Designing a nanobody against a Noviherbaspirillum phosphatase-like domain

A site that mixes charged side chains, nonpolar groups and exposed loop backbone poses an awkward problem: a binder has to displace water from the greasy parts without leaving buried polar groups short of partners. That was the task on this target, the beta-lactamase hydrolase-like protein phosphatase-like domain-containing protein from Noviherbaspirillum, of which the sequence here may be one domain. Every structure and every effect on binding below was computed, and none was measured.

Target sequence: MTATVTPIDDKFCVAPQLRPEELADIARMGFRSVINNRPDGEGGAEQPQNALLESAASAAGIAYAYLPVNPRAIDQEAVDRMRKLVETLPTPILAFCRSGARSTALYRLAMEQAKGGQADV

Starting nanobody: EVQLVESGGGLVQAGGSLRLSCAASGFTISGDNLYWYRQAPGKEREWVAAIRGINYTLYADSVKGRFTISRDNSKNTVYLQMNSLKPEDTAVYYCNVRIPTGYRRDESYWGQGTQVTVSS

Structure prediction before any mutation:
Amino acid sequence: MTATVTPIDDKFCVAPQLRPEELADIARMGFRSVINNRPDGEGGAEQPQNALLESAASAAGIAYAYLPVNPRAIDQEAVDRMRKLVETLPTPILAFCRSGARSTALYRLAMEQAKGGQADV
Amino acid sequence: EVQLVESGGGLVQAGGSLRLSCAASGFTISGDNLYWYRQAPGKEREWVAAIRGINYTLYADSVKGRFTISRDNSKNTVYLQMNSLKPEDTAVYYCNVRIPTGYRRDESYWGQGTQVTVSS
């Protein structure tokens, strides 16, 4: 296990910012989908563009989704979109942002809604 | 037919070690996603460890640094080395394999489980 991939449960892990050249390794780790939660431009010129990561995922046979979320403004719409992605993408899923924290928060909120509908949101 | 048989469970004192085995038949385990789960009385089954892809290992936080998952392809067997056992590790331990059968479909096979009891 590398220090950059953190399991949340048996179907979902998080990581800090991925680079395009890492997508082949992500596939070899058995991940079938990647979710990018980091808006383009957030980390300036050093941050790989979403389009490049999507192309690298496609080349590696990994399903890919872009769901950019501002870490200071996780709203209900973002959580609903995350829930839909988690419910429809092939597992296991690797989600990333700058550190993995935003992806973790989104997943936990999405799973609470998916589990019960009890929160009605 | 796919069968998984766990063994190696038993009673052990806290701080002790056990090694569980999961012998597979009806398929070859190389290249598959292999998992250990456990279920304590009155609780839901929880994930413990996984090998995915080409030897990528993952652990739940509660066992990281104490448990090691491995496999021996020549014996078609998955292992769980459990060190520094705690009473909280008491559970029935299950081996699980997931075999992809399509886009978003896996077949999931489970063993019957082996009891691990850690006394304080």
């Amino acid at each position: 296990m590398t220090a950059t991939v953190t399991p949340i449960d048996d179907k979902f892990c998080v990581a800090p910012q991925l680079r395009p050249e890492e997508l082949a390794d992500i596939a070899r780790m058995g991940f079938r989908s990647v979710i990018n939660n980091r808006p383009d431009g957030e980390g300036g010129a050093e941050q790989p563009q979403n389009a490049l990561l999507e192309s690298a995922a496609s080349a590696a046979g990994i399903a890919y989704a872009y769901l950019p979320v501002n870490p200071r403004a996780i709203d209900q719409e973002a959580v609903d979109r995350m829930r839909k992605l988690v419910e429809t993408l092939p597992t296991p899923i690797l989600a990333f942002c700058r550190s993995g924290a935003r992806s973790t928060a989104l997943y936990r909120l999405a799973m609470e809604q998916a589990k019960g509908g009890q929160a009605d949101v | 037919e796919v069968q998984l048989v766990e063994s190696g469970g038993g009673l052990v004192q806290a701080g002790g070690s056990l090694r569980l085995s999961c012998a597979a038949s009806g398929f070859t385990i190389s290249g598959d996603n292999l998992y250990w789960y456990r279920q304590a009385p009155g609780k839901e089954r929880e994930w413990v460890a996984a090998i995915r892809g080409i030897n990528y290992t993952l652990y739940a936080d509660s066992v990281k640094g104490r448990f090691t998952i491995s496999r021996d392809n020549s014996k078609n067997t998955v292992y769980l080395q459990m060190n520094s056992l705690k009473p909280e590790d008491t559970a029935v331990y299950y081996c699980n394999v997931r075999i992809p059968t399509g886009y978003r479909r896996d077949e999931s096979y489970w063993g019957q489980g082996t009891q691990v009891t850690v006394s304080s």

Numbering runs sequentially along each chain and follows no antibody scheme. In the starting model, the nanobody's Y35, Y37, W47, R52 and R98 surrounded target D10. CDR2 lay against target R28 and M29, while CDR3 reached target R32, E87 and T88. Each trial was made from the best design so far, called the parent, and compared with it.

1. Y103F and D106G, both in CDR3, made predicted binding far weaker. In the parent, D106 formed a salt bridge with target R32, and the backbone of Y103 hydrogen-bonded to the same arginine. The variant could not be placed reliably on the target. Losing the charge pair seems a likelier cause than losing the tyrosine hydroxyl, but the substitutions were not tested apart. Both were dropped.

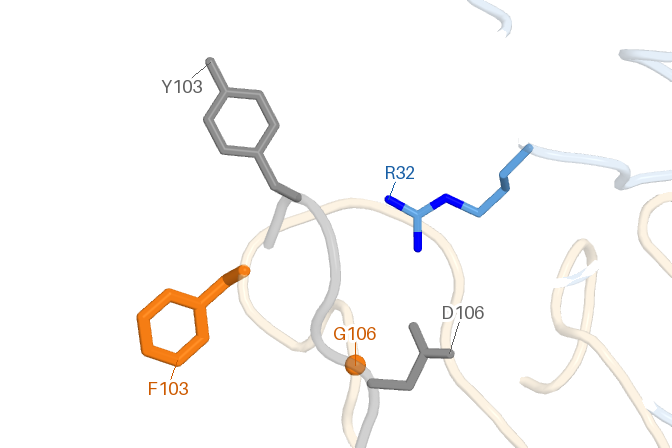
Y103F and D106G near target R32, overlaid on the parent's pose, with old side chains in gray, new ones in orange and the target in blue. Throughout, dashed lines are the polar contacts of just the one model drawn; the text counts only contacts that most of the models share.

2. I54V in CDR2 left predicted binding about the same. Like isoleucine, valine rested against target R28 and made a backbone-to-backbone hydrogen bond with it. That bond needs no particular side chain, which may be why removing a carbon mattered little. Nanobody R104 gained a contact with target E87 to no evident benefit, and the parent stayed.

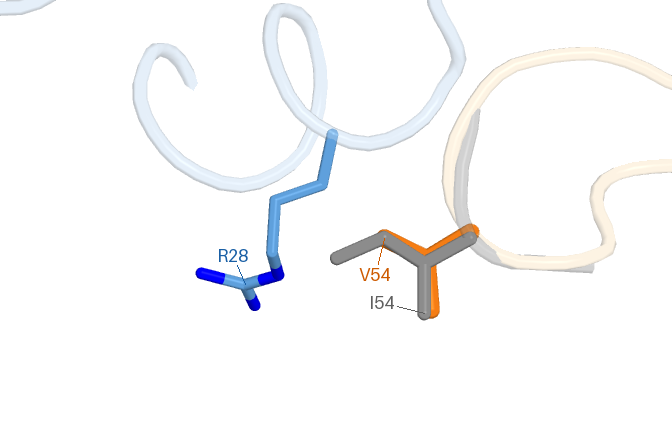
I54V beside target R28.

3. With G53S in CDR2 and D106P in CDR3, the nanobody was expected to be a far weaker binder. G53 had only grazed target R28, M29 and G30, and the variant gave no dependable binding geometry. Proline cannot replace the salt bridge to target R32 and restricts the backbone, while serine may have crowded CDR2. Either could have been responsible, and neither was kept.

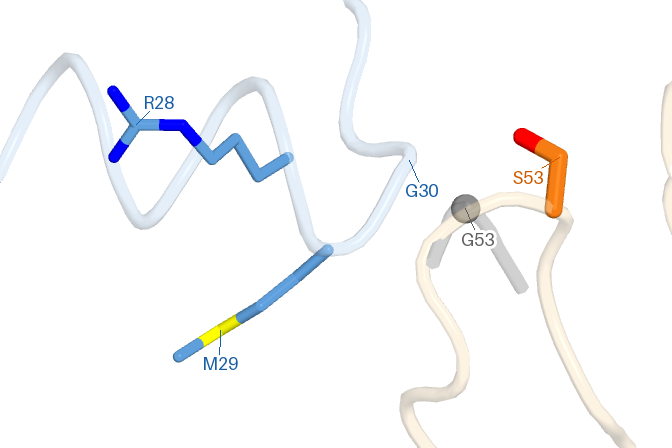
G53S overlaid on the parent's pose, with target R28, M29 and G30.

4. N33H in CDR1 and I54E in CDR2 gave stronger predicted binding. N33 had no consistent contact, whereas the histidine ring lay against target G30, R32 and P92. E54 kept the existing contacts with target R28, and its charge may have suited that arginine, though no salt bridge appeared. Nanobody R52 also gained a hydrogen bond to the backbone of target M29 and a contact with G30, and nanobody P100 met target R32. The gain belonged to the pair, and this variant became the parent.

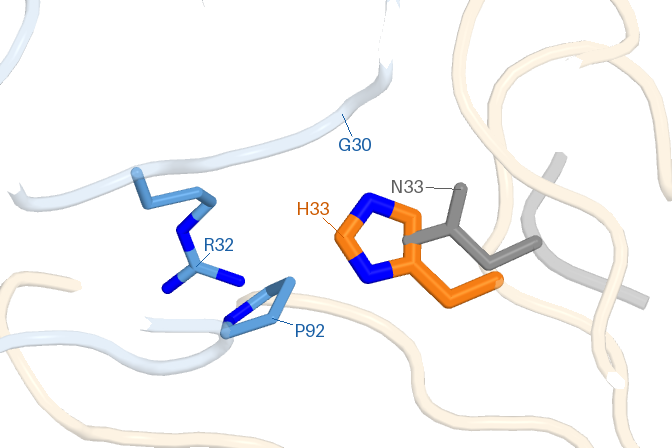
N33H with target G30, R32 and P92.

5. Predicted binding was stronger with Y56F in CDR2. In this parent the tyrosine touched only target M29, while phenylalanine reached V5, M29 and F31. Removing the hydroxyl probably let the ring settle into this nonpolar patch without the cost of burying a polar group. Nanobody H33 lost its contact with target R32, but the substitution was carried forward.

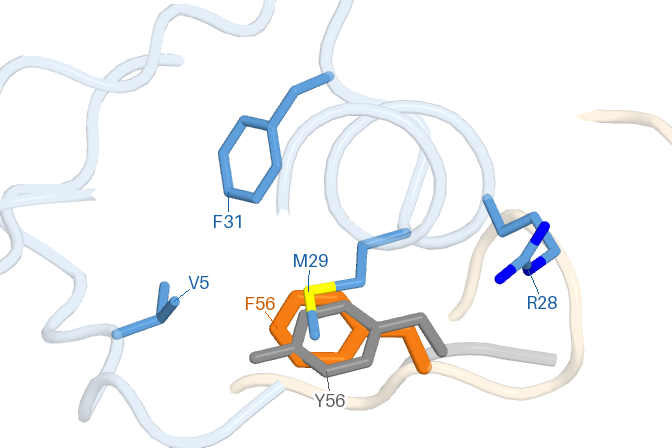
Y56F among target V5, R28, M29 and F31.

6. Y35F in CDR1 together with F56R was expected to give a much weaker binder. Y35 had rested on target D10 and F56 on the nonpolar patch, and no trustworthy complex emerged for the variant. A charged arginine is a poor match for that patch, although the missing hydroxyl at position 35 may also have contributed. The parent was retained.

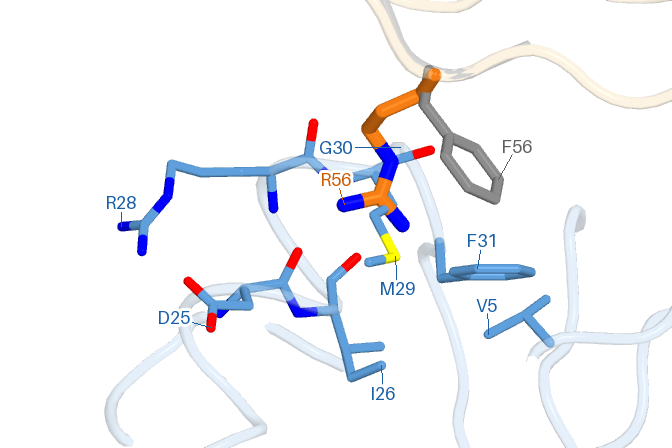
F56R superimposed on the parent's pose, near target residues including V5, R28, M29 and F31.

7. R52G and F56W, both in CDR2, left predicted binding far weaker. R52 had hydrogen-bonded to the backbone of target M29 and lain across G30, F31 and P92. Glycine has no side chain to cover that surface, and tryptophan may have been too bulky at position 56. The variant's placement was too uncertain to distinguish these explanations, and it was discarded.

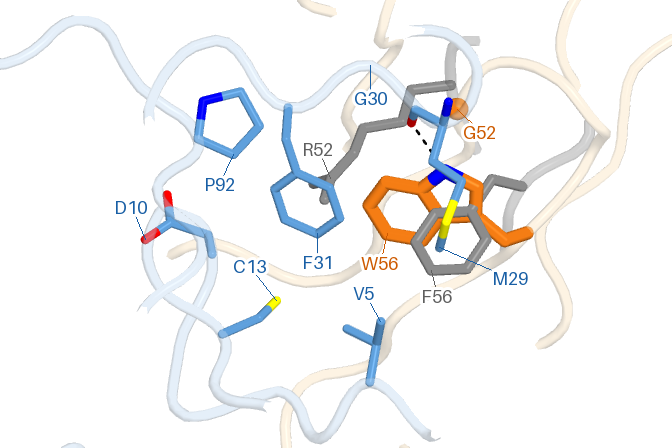
R52G and F56W with target V5, D10, C13, M29, G30, F31 and P92.

8. R52V alone was expected to produce a far weaker binder. No reliable pose was found, but this time the loss traced to one position. A short, branched valine presumably could not reach across target G30, F31 and P92 as arginine had. The parent kept R52.

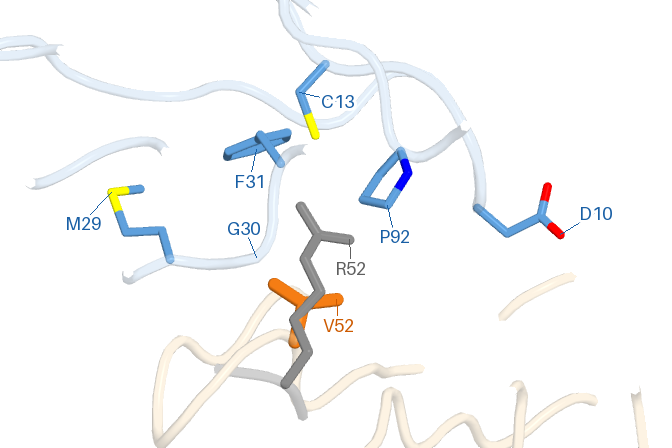
R52V facing target D10, C13, M29, G30, F31 and P92.

9. After R52I, E54M and F56L, all in CDR2, predicted binding was much weaker. The parent's residues had covered target R28 through F31, along with V5 and P92, while the variant's contacts could not be established. Isoleucine shares valine's branching and limited reach, so position 52 was a reasonable suspect, but the acid at 54 and the ring at 56 disappeared too. None of the three was adopted.

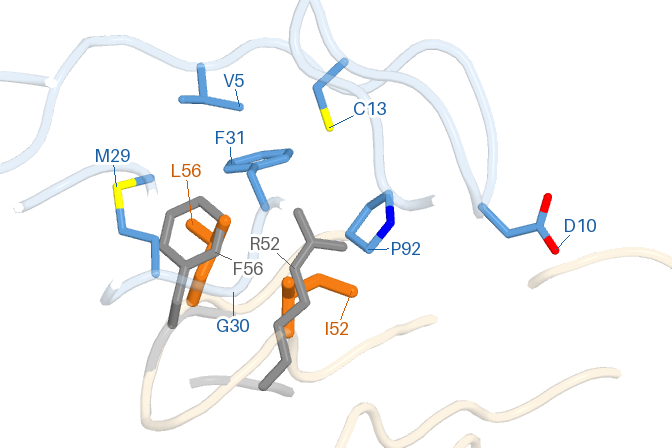
R52I and F56L near target V5, D10, C13, M29, G30, F31 and P92.

10. F56Q made predicted binding far weaker. Glutamine still touched target M29 but lost V5 and F31, supporting the idea that this patch prefers a nonpolar ring to a polar amide. Nearby, nanobody R52 moved its hydrogen bond from the backbone of target M29 to that of D10, and both R52 and H33 lost contact with target G30. Phenylalanine stayed.

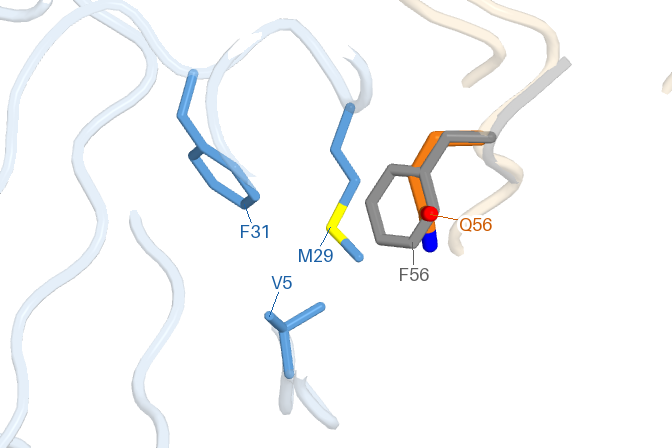
F56Q beside target V5, M29 and F31.

11. The variant carrying R52W and L58P in CDR2 and D106E in CDR3 was expected to be a stronger binder. Tryptophan gave up arginine's hydrogen bond but still covered target G30, F31 and P92, and added D10 and C13. This suggested that position 52 needed size and reach more than positive charge. P58 kept target P7 while releasing C13, and E106 preserved the salt bridge to target R32. Nanobody H33 traded packing against target G30 for a hydrogen bond to its backbone and regained R32, while nanobody G53 formed a backbone hydrogen bond with target M29. A potentially repulsive approach of nanobody R98 to target K11 disappeared, as did the contact of nanobody Y103 with target P90. All three substitutions entered the parent, with their separate contributions unknown.

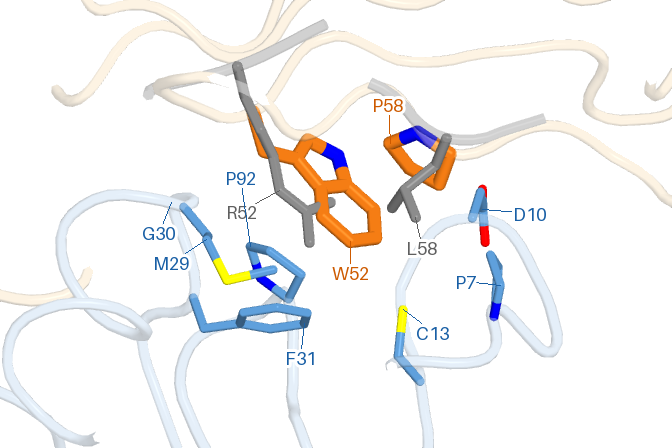
R52W and L58P with target P7, D10, C13, M29, G30, F31 and P92.

12. G53K in CDR2, with R104K and E106Y in CDR3, gave weaker predicted binding. K53 kept the backbone bond to target M29 and touched G30, and position 104 shifted from target P90 to T88. Y106 lay against target R32 and hydrogen-bonded to it and to the backbone of T91, but the salt bridge was gone. Nanobody H33 lost target R32, and W52 lost target D10 and G30. The new contacts apparently did not repay these losses, so the parent stood.

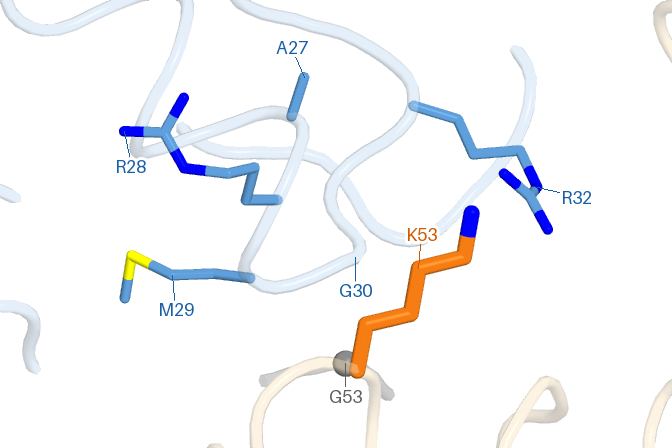
G53K near target A27, R28, M29, G30 and R32.

13. With D32Q in CDR1, predicted binding was stronger. Neither residue made a lasting contact with the target. Elsewhere, nanobody H33 and Y103 regained packing against target G30 and P90, respectively, while nanobody W52, G53 and F56 lost their respective interactions with target G30, M29 and C13. These mixed changes did not explain the gain. The substitution was carried forward.

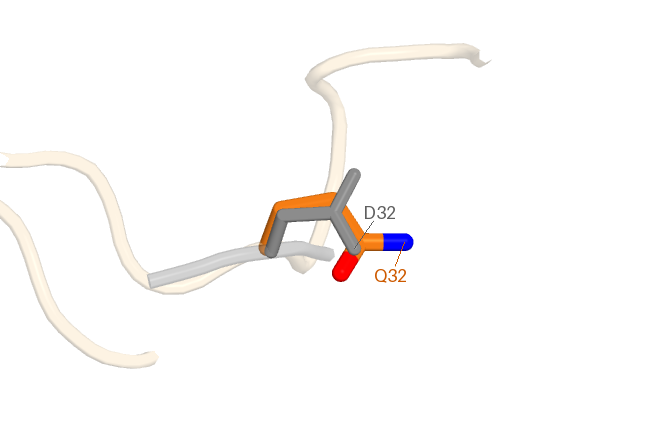
D32Q on the nanobody, with no target residue close enough to draw.

14. W52I was expected to make a far weaker binder. The indole had spanned target D10, C13, F31 and P92, and with isoleucine the model settled on no convincing complex. As with valine, a compact hydrophobic side chain seemed unable to stand in for a long or broad one. Tryptophan was retained.

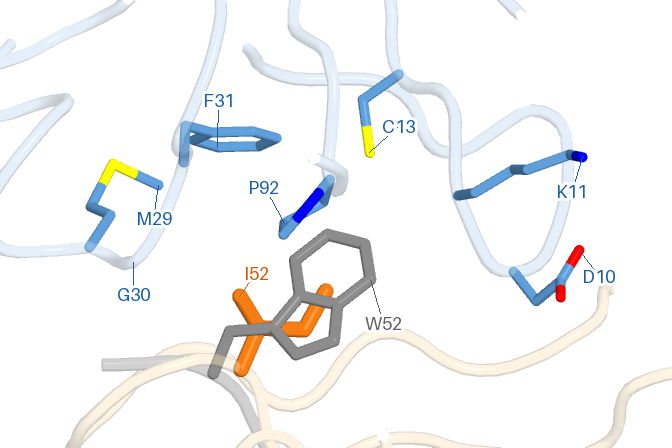
W52I amid target residues including D10, C13, F31 and P92.

15. G53Y in CDR2, plus Y103A and R104T in CDR3, resulted in much weaker predicted binding. Y53 pressed against target R28 and G30, but neighboring E54 lost its backbone bond to R28 and W52 lost target D10, suggesting that CDR2 had been displaced. The smaller A103 and T104 only brushed the target around T88 and P90, and the hydrogen bond from R104 to the T88 backbone vanished. Either loop could have caused the drop, and the variant was rejected.

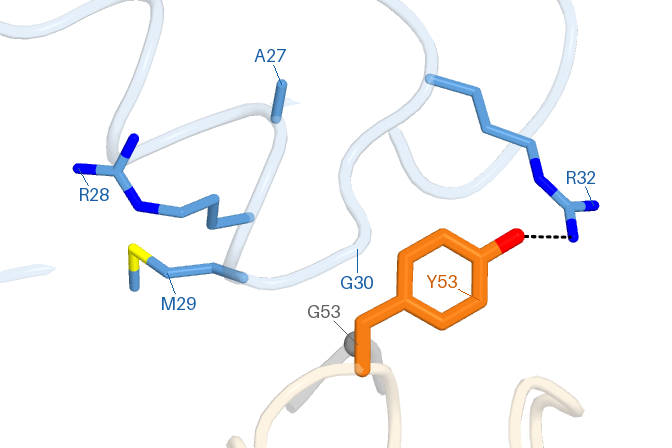
G53Y alongside target A27, R28, M29, G30 and R32.

The best design came from trial 13 and carried D32Q, N33H, R52W, I54E, Y56F, L58P and D106E. Its interface was modelled with confidence, and it was expected to be a far stronger binder than the starting nanobody.

Final nanobody: EVQLVESGGGLVQAGGSLRLSCAASGFTISGQHLYWYRQAPGKEREWVAAIWGENFTPYADSVKGRFTISRDNSKNTVYLQMNSLKPEDTAVYYCNVRIPTGYRREESYWGQGTQVTVSS

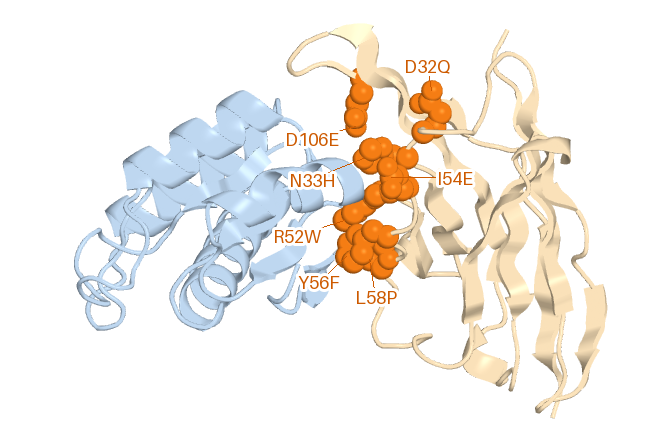
The final complex, with the target in pale blue, the nanobody in pale orange and the side chains that differ from the start as orange spheres.

The predictions favor a binder that pairs two of the target's charges and covers the nonpolar surface beside them. Target D10 takes a salt bridge from nanobody R98, a hydrogen bond from Y37 and packing from Y35 and W47. Target R32 takes an acid at position 106, either aspartate or glutamate. Every variant lacking that acid fared worse, though each carried other substitutions too.

The clearest preferences lie in CDR2: a large side chain at 52, tryptophan or arginine, reaching target F31 and P92, and phenylalanine at 56 against target V5, M29 and F31. Around these, the favored model places nanobody H33 on target G30, the backbone of position 54 on target R28, P58 on target P7, and Y103 and R104 on target P90 and T88. Glutamine is preferred to aspartate at nanobody position 32, for no evident reason. The predictions argue against short, branched residues at 52 and polar ones at 56. On the less direct evidence of combined substitutions, they also favor keeping glycine at 53 and not shrinking positions 103 and 104.